How does a small protein hold on to a surface made largely of loops and helix faces, where small residues leave backbone exposed and oily and positively charged side chains lie scattered between? That is the problem posed by the SCP2 sterol-binding domain-containing protein from a Pseudomonadota bacterium. The binder is a nanobody. Every structure here is a model, and every verdict on binding is computed from such models; nothing has been tested at the bench.

The target's sequence is: MAERPKPPADITPDDFYLKWLPEQAAAAPDQAAKLKGINAVIQIVLTGEGGGEYYMTIEDGKFSTAKGKAASPKLTITQSVPDWRAINAGTLNPQMAFMSGKLKISGDMSLAMKLGSIMGG

The starting nanobody is: QVQLQESGGGLVQAGGSLRLSCAASGSSISSYIMGWYRQAPGKEREQVAGINSDGLTYYADSVKGRFTISRDNDTVYLQMNSLKPEDTAVYYCAARENHGFYSADSKEYWGQGTQVTVSS

Modelled complex:
């Protein structure tokens, strides 16, 4: 299993979604192969100070990101900036965050489960 | 394979303190994300605190300022101060591999739990 580098602990949402994530996808083409067969737009909503809206587009293994609202996302993930940082740091268990409502997921839940499995690994 | 054993639970009066310990064996947990969780009767399990291998911490709002998670080699601690009857629960230690941001593909190891009872 390939180890995934960690983002800086204090990375901004802009830098994370618009720079760091695309750079990681470009640097790991074997991880990009795991996205083959997936065609989806995933909306990210980060609430609170420093937050914002971002969407990720997967087109048969091609991964891109943008700031703003997507027209018709298959999946929307909503969380506060502090919870987002804790999940990125690993200190907040994402399954517990979902159970408690700190991580809200709406839309295609099968896609959410699949992406969680692929993106973690 | 990691094996986790909690200790330090018991009965304490409201306002009191307890220190829970979680000893790891089998494999080192130095690179793992460690957490304390609790489950009261009739309620869902909730995460109380977390700590990663770099020492960054997370606390549930209900315990911020009262509980402190720390780690030392293959032992993880939860110092619980200003205890309330609402803190009564079985407390579990868990270890998780530090591989994903949203993923659940990491192996999780759980202890057997230790009872904490806070009387009024």
């Amino acid at each position: 299993m390939a180890e995934r580098p960690k983002p800086p602990a204090d990375i901004t949402p802009d830098d994370f979604y618009l720079k760091w994530l695309p750079e990681q996808a470009a640097a790991a083409p074997d991880q990009a192969a795991k996205l083959k067969g997936i065609n989806a737009v995933i909306q990210i909503v980060l609430t609170g100070e420093g937050g914002g809206e971002y969407y990720m587009t997967i087109e048969d293994g091609k991964f891109s990101t943008a700031k703003g609202k997507a027209a018709s996302p298959k999946l929307t993930i909503t969380q506060s900036v502090p919870d987002w940082r804790a999940i990125n740091a690993g200190t907040l268990n994402p399954q517990m965050a979902f159970m408690s409502g700190k991580l809200k997921i709406s839309g295609d839940m099968s896609l959410a489960m699949k992406l969680g499995s692929i993106m973690g690994g | 394979q990691v094996q986790l054993q909690e200790s330090g639970g018991g009965l304490v009066q409201a306002g009191g303190s307890l220190r829970l310990s979680c000893a790891a064996s089998g494999s080192s947990i130095s690179s793992y994300i460690m957490g304390w969780y609790r489950q009261a009767p009739g309620k869902e399990r909730e995460q109380v605190a977390g700590i990663n291998s770099d020492g960054l911490t997370y606390y549930a709002d209900s315990v911020k300022g009262r509980f402190t998670i720390s780690r030392d080699n293959d032992t993880v601690y939860l110092q619980m101060n200003s205890l309330k009857p609402e803190d009564t629960a079985v407390y579990y230690c868990a270890a998780r591999e530090n591989h994903g941001f949203y993923s659940a593909d990491s192996k999780e190891y759980w202890g057997q739990g230790t009872q904490v009872t806070v009387s009024s």

Residues are counted straight along each chain, not by an antibody scheme. In the starting model, the binder's Q47 uses its side chain to hydrogen-bond the backbone of the target's T91 and N93. Binder D54 forms a salt bridge with target K6, and binder W110 packs on target M96. The loop CDR3 covers the rest of the site. Each variant below is compared with the parent sequence, the best design so far.

### Positions 99 and 102

Both residues sit in CDR3, where H99 packs on the target's M1, and Y102 packs on I87 and hydrogen-bonds Y17. What happens with H to S at position 99 and Y to R at position 102? The prediction is a large loss, and the parent sequence stays. S99 only grazes the target's R4, while R102 packs on G120 instead. Binder Y37 also loses its hydrogen bond to target N93. A likely reason is that a charged chain does not replace the packing of an aromatic ring.

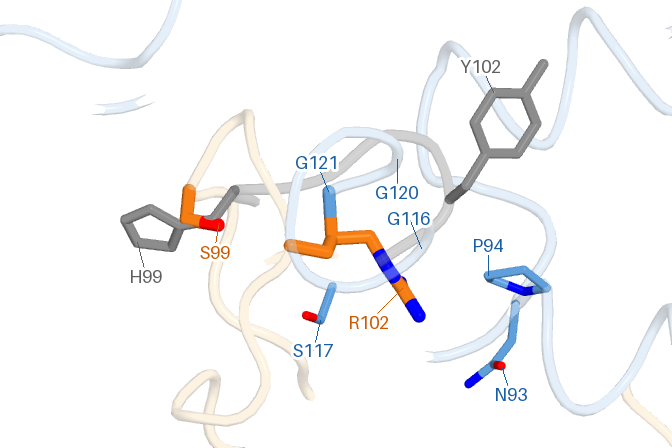
The changes H to S at position 99 and Y to R at position 102, near the target's N93, P94, G116, S117, G120 and G121; the old side chains are gray, the new ones orange and the target's residues blue. Dashes in these pictures mark polar contacts in a single prediction; the discussion ignores those that don't recur across predictions.

### Positions 50, 96 and 101

Now take G to Y at position 50 in CDR2, with R to L at position 96 and F to M at position 101 in CDR3. Can the interface absorb all three? Predicted affinity is far lower, and the model finds no placement it trusts, so there are no new contacts to read. In the parent sequence, R96's side chain hydrogen-bonds the backbone of the target's G90. Leucine cannot do that, which may contribute, but the three changes are not separated.

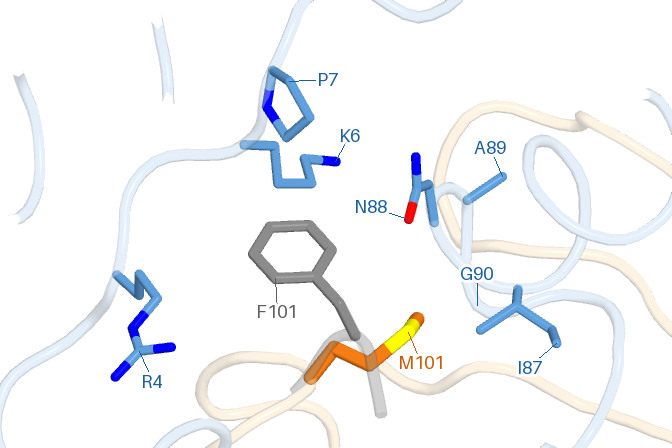
The change F to M at position 101, laid onto the earlier design's pose near the target's R4, K6, P7, I87, N88, A89 and G90.

### Positions 58, 98 and 104

Y58, in CDR2, packs on the target's T91 and L92. In CDR3, N98 grazes K6, and A104 lightly meets Q95 and G116. Would Y to N at position 58, N to L at position 98 and A to R at position 104 serve as well? This variant comes out far behind in the prediction, again without a reliable pose. Asparagine has no ring to lay against T91 and L92, a plausible part of the cost.

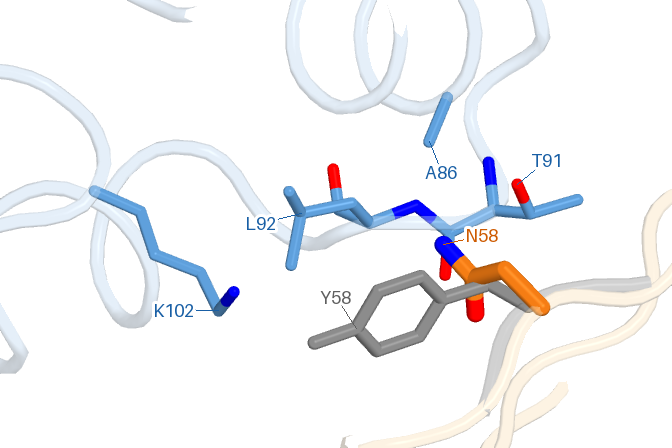
The change Y to N at position 58, laid onto the earlier design's pose near the target's A86, T91, L92 and K102.

### Positions 58 and 105

If position 58 needs bulk, perhaps an oily chain is enough. Y to L tests that, alongside D to T at position 105, a CDR3 residue that only brushes the target's S117 and G120. The answer is another large predicted loss, with the binding pose left uncertain. Leucine is apolar but not aromatic, so the ring itself may matter here, although the change at 105 clouds the inference.

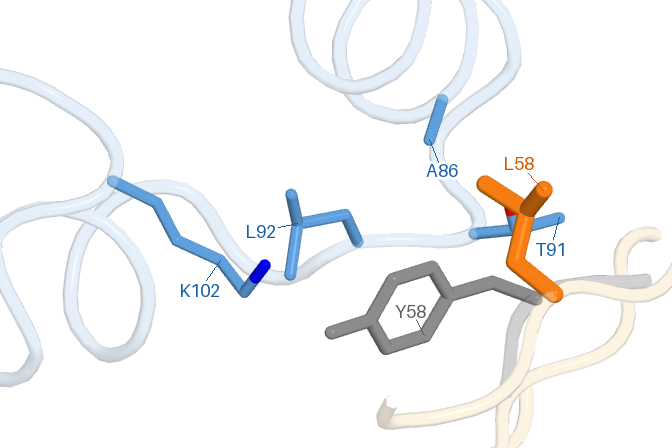
The change Y to L at position 58, laid onto the earlier design's pose near the target's A86, T91, L92 and K102.

### Positions 96 and 102

Does Y102 need its hydroxyl, and R96 its long polar chain? R to A at position 96 and Y to F at position 102 remove both. Predicted affinity is much lower, and no dependable pose emerges. Neither new side chain can form the hydrogen bonds of the old one: R96's to the backbone of target G90, and Y102's to target Y17. That fits the result without showing which loss weighs more.

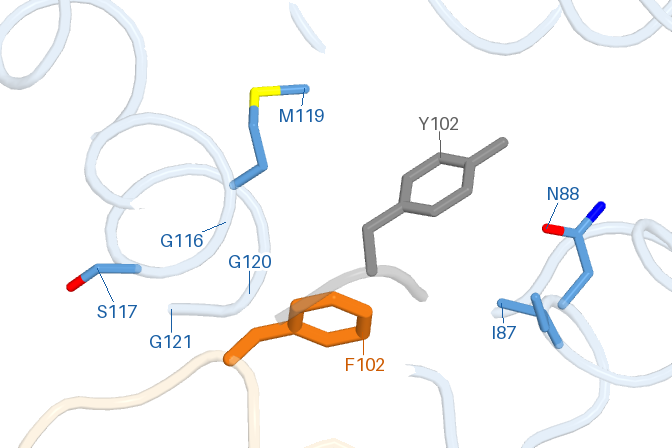
The change Y to F at position 102, laid onto the earlier design's pose near the target's I87, N88, G116, S117, M119, G120 and G121.

### Positions 98, 100 and 105

Three CDR3 changes come next: N to Q at position 98, G to R at position 100 and D to L at position 105. Do longer chains find more to hold? The variant shows a plain predicted loss, smaller than those before it. Q98 still only skims the target's K6, and now A89. R100, like G100, has no steady partner. L105 does pack on S117, but binder F101 loses its packing on W20 and N88. The contacts do not settle which change is to blame.

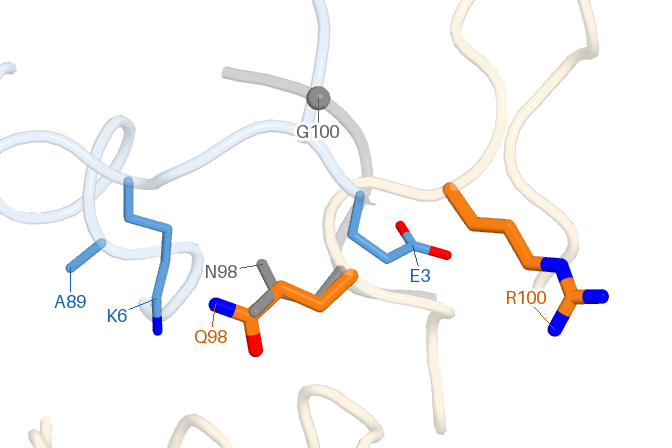
The changes N to Q at position 98 and G to R at position 100, near the target's E3, K6 and A89.

### Positions 101 and 103

What if F101 keeps its ring but gains a hydroxyl, as F to Y, while S to A at position 103 removes one? Predicted affinity is essentially unchanged, and the parent sequence is kept. Y101 still packs on the target's W20 and N88 and adds F16 and L21. A103 makes only light contacts, as S103 did. Both rings are large and flat, which probably explains why the swap is tolerated.

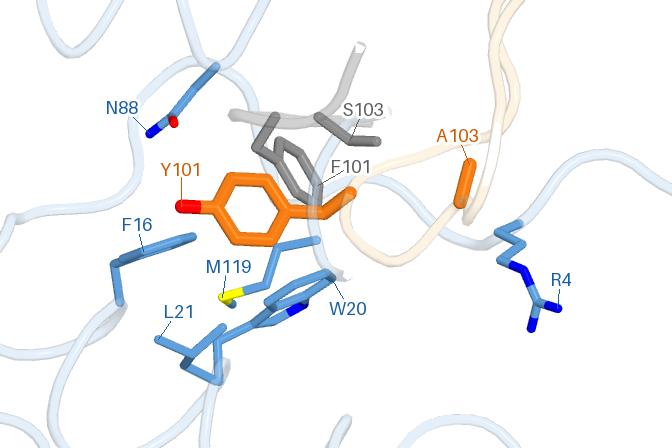
The changes F to Y at position 101 and S to A at position 103, near the target's R4, F16, W20, L21, N88 and M119.

### Positions 58 and 96

Is a bare ring enough at position 58? Y to F keeps it, paired here with R to A at position 96. The variant falls far behind in the prediction, and its pose cannot be trusted. Phenylalanine could still offer a flat face to the target's T91 and L92, whereas alanine cannot replace R96's hydrogen bond to the backbone of G90. The loss may therefore lie more with 96, but this pair cannot prove it.

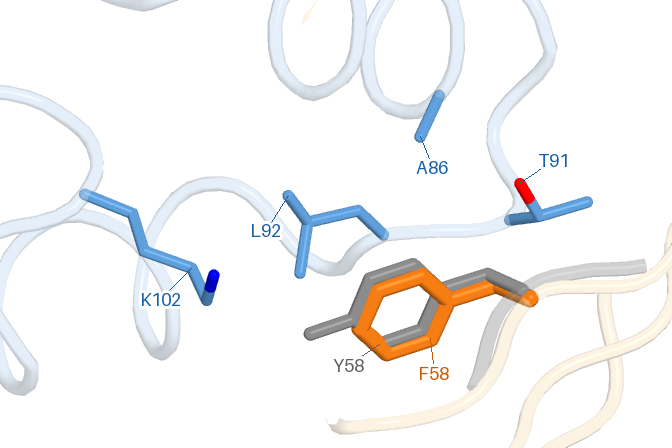
The change Y to F at position 58, laid onto the earlier design's pose near the target's A86, T91, L92 and K102.

### Positions 53, 58 and 100

Consider a positive charge at position 58, Y to R, together with S to G at position 53 and G to D at position 100. S53 lies in CDR2 and grazes the target's K6; G100 has no steady contact. The outcome is a large predicted loss with no settled pose. Arginine is long but lacks an aromatic ring, and the target's K102 is nearby, so like charges may repel.

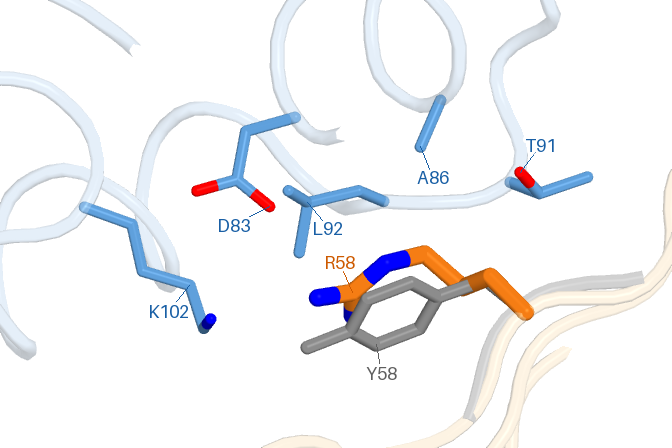
The change Y to R at position 58, laid onto the earlier design's pose near the target's D83, A86, T91, L92 and K102.

### Positions 33, 58 and 105

Another trio: I to N at position 33 in CDR1, Y to H at position 58 and D to L at position 105. Can a smaller, polar ring do tyrosine's work? This variant comes out ahead in the prediction, and all three changes carry forward into a new parent sequence. N33 still packs on the target's G90. H58 keeps T91 and L92 and adds A86, perhaps because histidine is both aromatic and polar. L105 merely brushes K34. R96 loses its hydrogen bond to G90, and F101 leaves W20 and N88, so the gain comes despite some losses and belongs to the trio as a whole.

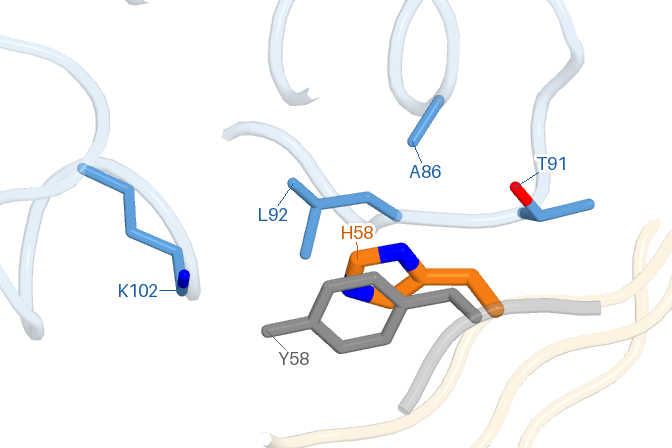
The change Y to H at position 58, near the target's A86, T91, L92 and K102.

### Positions 33 and 96

In the new parent sequence, N33 packs on the target's G90 and R96 on N93. Does N to V at position 33, with R to A at position 96, hold that corner? Predicted affinity drops sharply, and the model gives no firm pose. Alanine is too short to stand in for arginine, a likely part of the trouble; valine's share remains unknown.

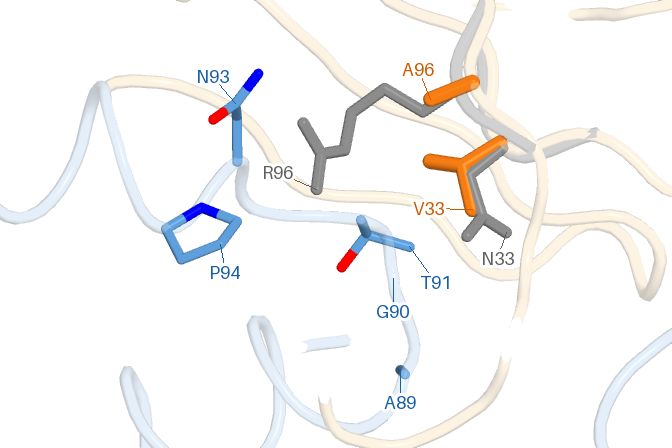
The changes N to V at position 33 and R to A at position 96, laid onto the earlier design's pose near the target's A89, G90, T91, N93 and P94.

### Positions 99 and 101

H99 now only skims the target's M1 and R4, while F101 packs on L21 and A25. What do H to P at position 99 and F to M at position 101 make of this? They bring a predicted gain, and both changes are kept. The pose shifts. P99 pairs backbone to backbone with R4 and packs on S117 and G121. M101 packs on R4, Q24, A25 and Q31, and its backbone hydrogen-bonds S117. R96 regains its bond to G90's backbone, and Y102 now packs on L35. Methionine's flexible, apolar chain may suit this mixed surface, but the two changes share the credit.

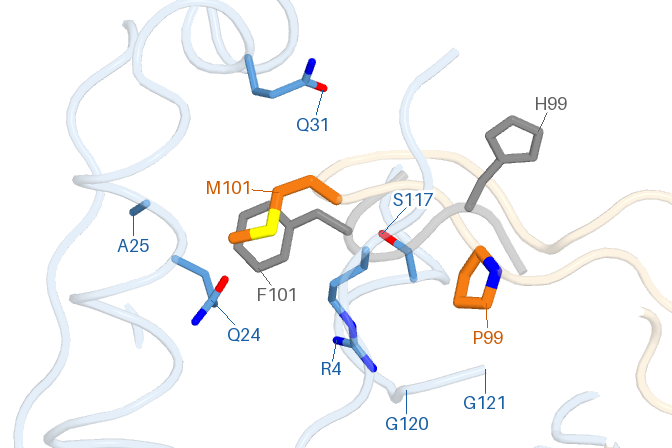
The changes H to P at position 99 and F to M at position 101, near the target's R4, Q24, A25, Q31, S117, G120 and G121.

### Positions 96 and 104

R96 now hydrogen-bonds the backbone of both G90 and G121 on the target, and A104 pairs backbone to backbone with K114. Try R to L at position 96 and A to D at position 104. The prediction is a large loss. L96 only skims N93, and D104 gives up the pairing with K114. M101 and Y102 gain backbone bonds to M119 and I118, yet P99 loses its bond to R4. An apolar leucine cannot replace arginine's hydrogen bonds, which probably accounts for part of the deficit.

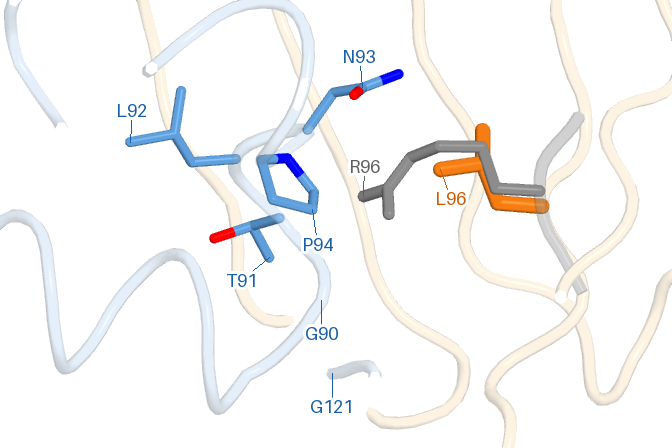
The change R to L at position 96, near the target's G90, T91, L92, N93, P94 and G121.

### Positions 50, 57 and 100

These look like gentle edits: G to A at position 50 and T to S at position 57, both in CDR2, with G to D at position 100. Are they? Predicted affinity is far lower. A50 does pack on the target's T91, but H58 loses A86 and L92. At position 100, the glycine's backbone hydrogen bond to S117 disappears, and D100 grazes E3, R4, M119 and G120. Aspartate beside E3 puts two negative charges close together, one possible cost among several.

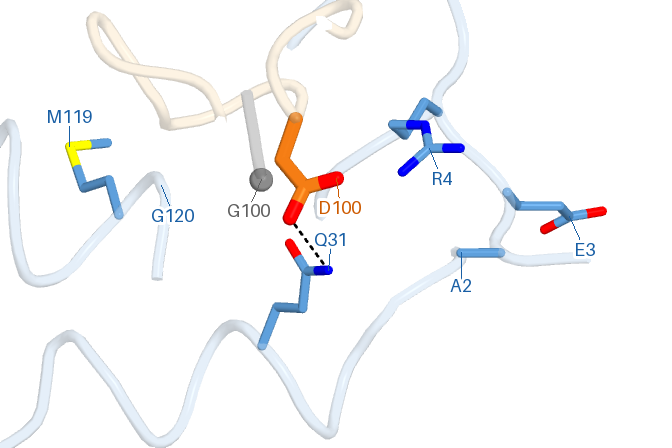
The change G to D at position 100, near the target's A2, E3, R4, Q31, M119 and G120.

### Positions 99, 101 and 106

Last, P to S at position 99, M to W at position 101 and S to D at position 106, all in CDR3. Does a big ring improve on methionine? The variant lands far behind in the prediction, and the parent sequence stands. W101 keeps R4, A25 and Q31 and adds L21, but loses Q24 and the backbone bond to S117. S99 and D106 have no steady contact. The pose shifts, R96 loses its bond to G90, and Y102 leaves Q31 and L35. Tryptophan's greater bulk may drive the shift, though the other changes could contribute.

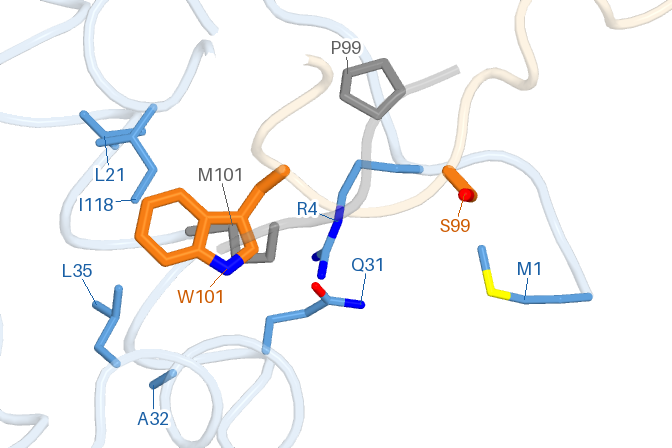
The changes P to S at position 99 and M to W at position 101, near the target's M1, R4, L21, Q31, A32, L35 and I118.

### What this target wants from a binder

The best design overall is the parent sequence left standing, which carries N33, H58, P99, M101 and L105. Its predicted affinity is far higher than the starting design's.

Its sequence is: QVQLQESGGGLVQAGGSLRLSCAASGSSISSYNMGWYRQAPGKEREQVAGINSDGLTHYADSVKGRFTISRDNDTVYLQMNSLKPEDTAVYYCAARENPGMYSALSKEYWGQGTQVTVSS

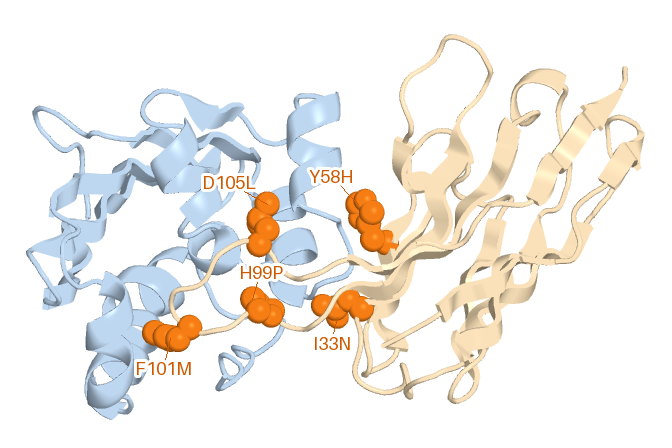
The whole final complex, with the target pale blue, the binder pale orange and the side chains that differ from the start shown as orange spheres.

The predictions favor a binder that satisfies exposed backbone. Around the target's G90 to N93, that calls for polar side chains: Q47, N52 and R96 all hydrogen-bond backbone there. Every variant that replaces R96 with alanine or leucine falls far behind, always in company with other changes, so keeping arginine is the cautious choice. Position 58 seems to want a ring with some polarity. Histidine is in a variant that gains, while asparagine, leucine, arginine and phenylalanine are all in variants that lose, the last alongside a change at 96.

Along the target's R4 and K114 to S117, CDR3 works largely through its own backbone, so its shape matters as much as its side chains. P99 and M101 are favored together. Methionine also appears in an early losing variant, so its value may depend on its neighbours. G100 is best left small, since arginine and aspartate there come only with losses. Y102 should stay aromatic and probably keep its hydroxyl; in the final model it packs on Q31, K34, L35 and F63. Leucine at 105 appears in both a losing and a gaining variant, so it is no remedy by itself.

Y37, D54, E108 and W110 are never varied. Their contacts with N93, K6 and M96 suggest keeping the polar, acidic and aromatic character they have, but that rests on the models' contacts alone.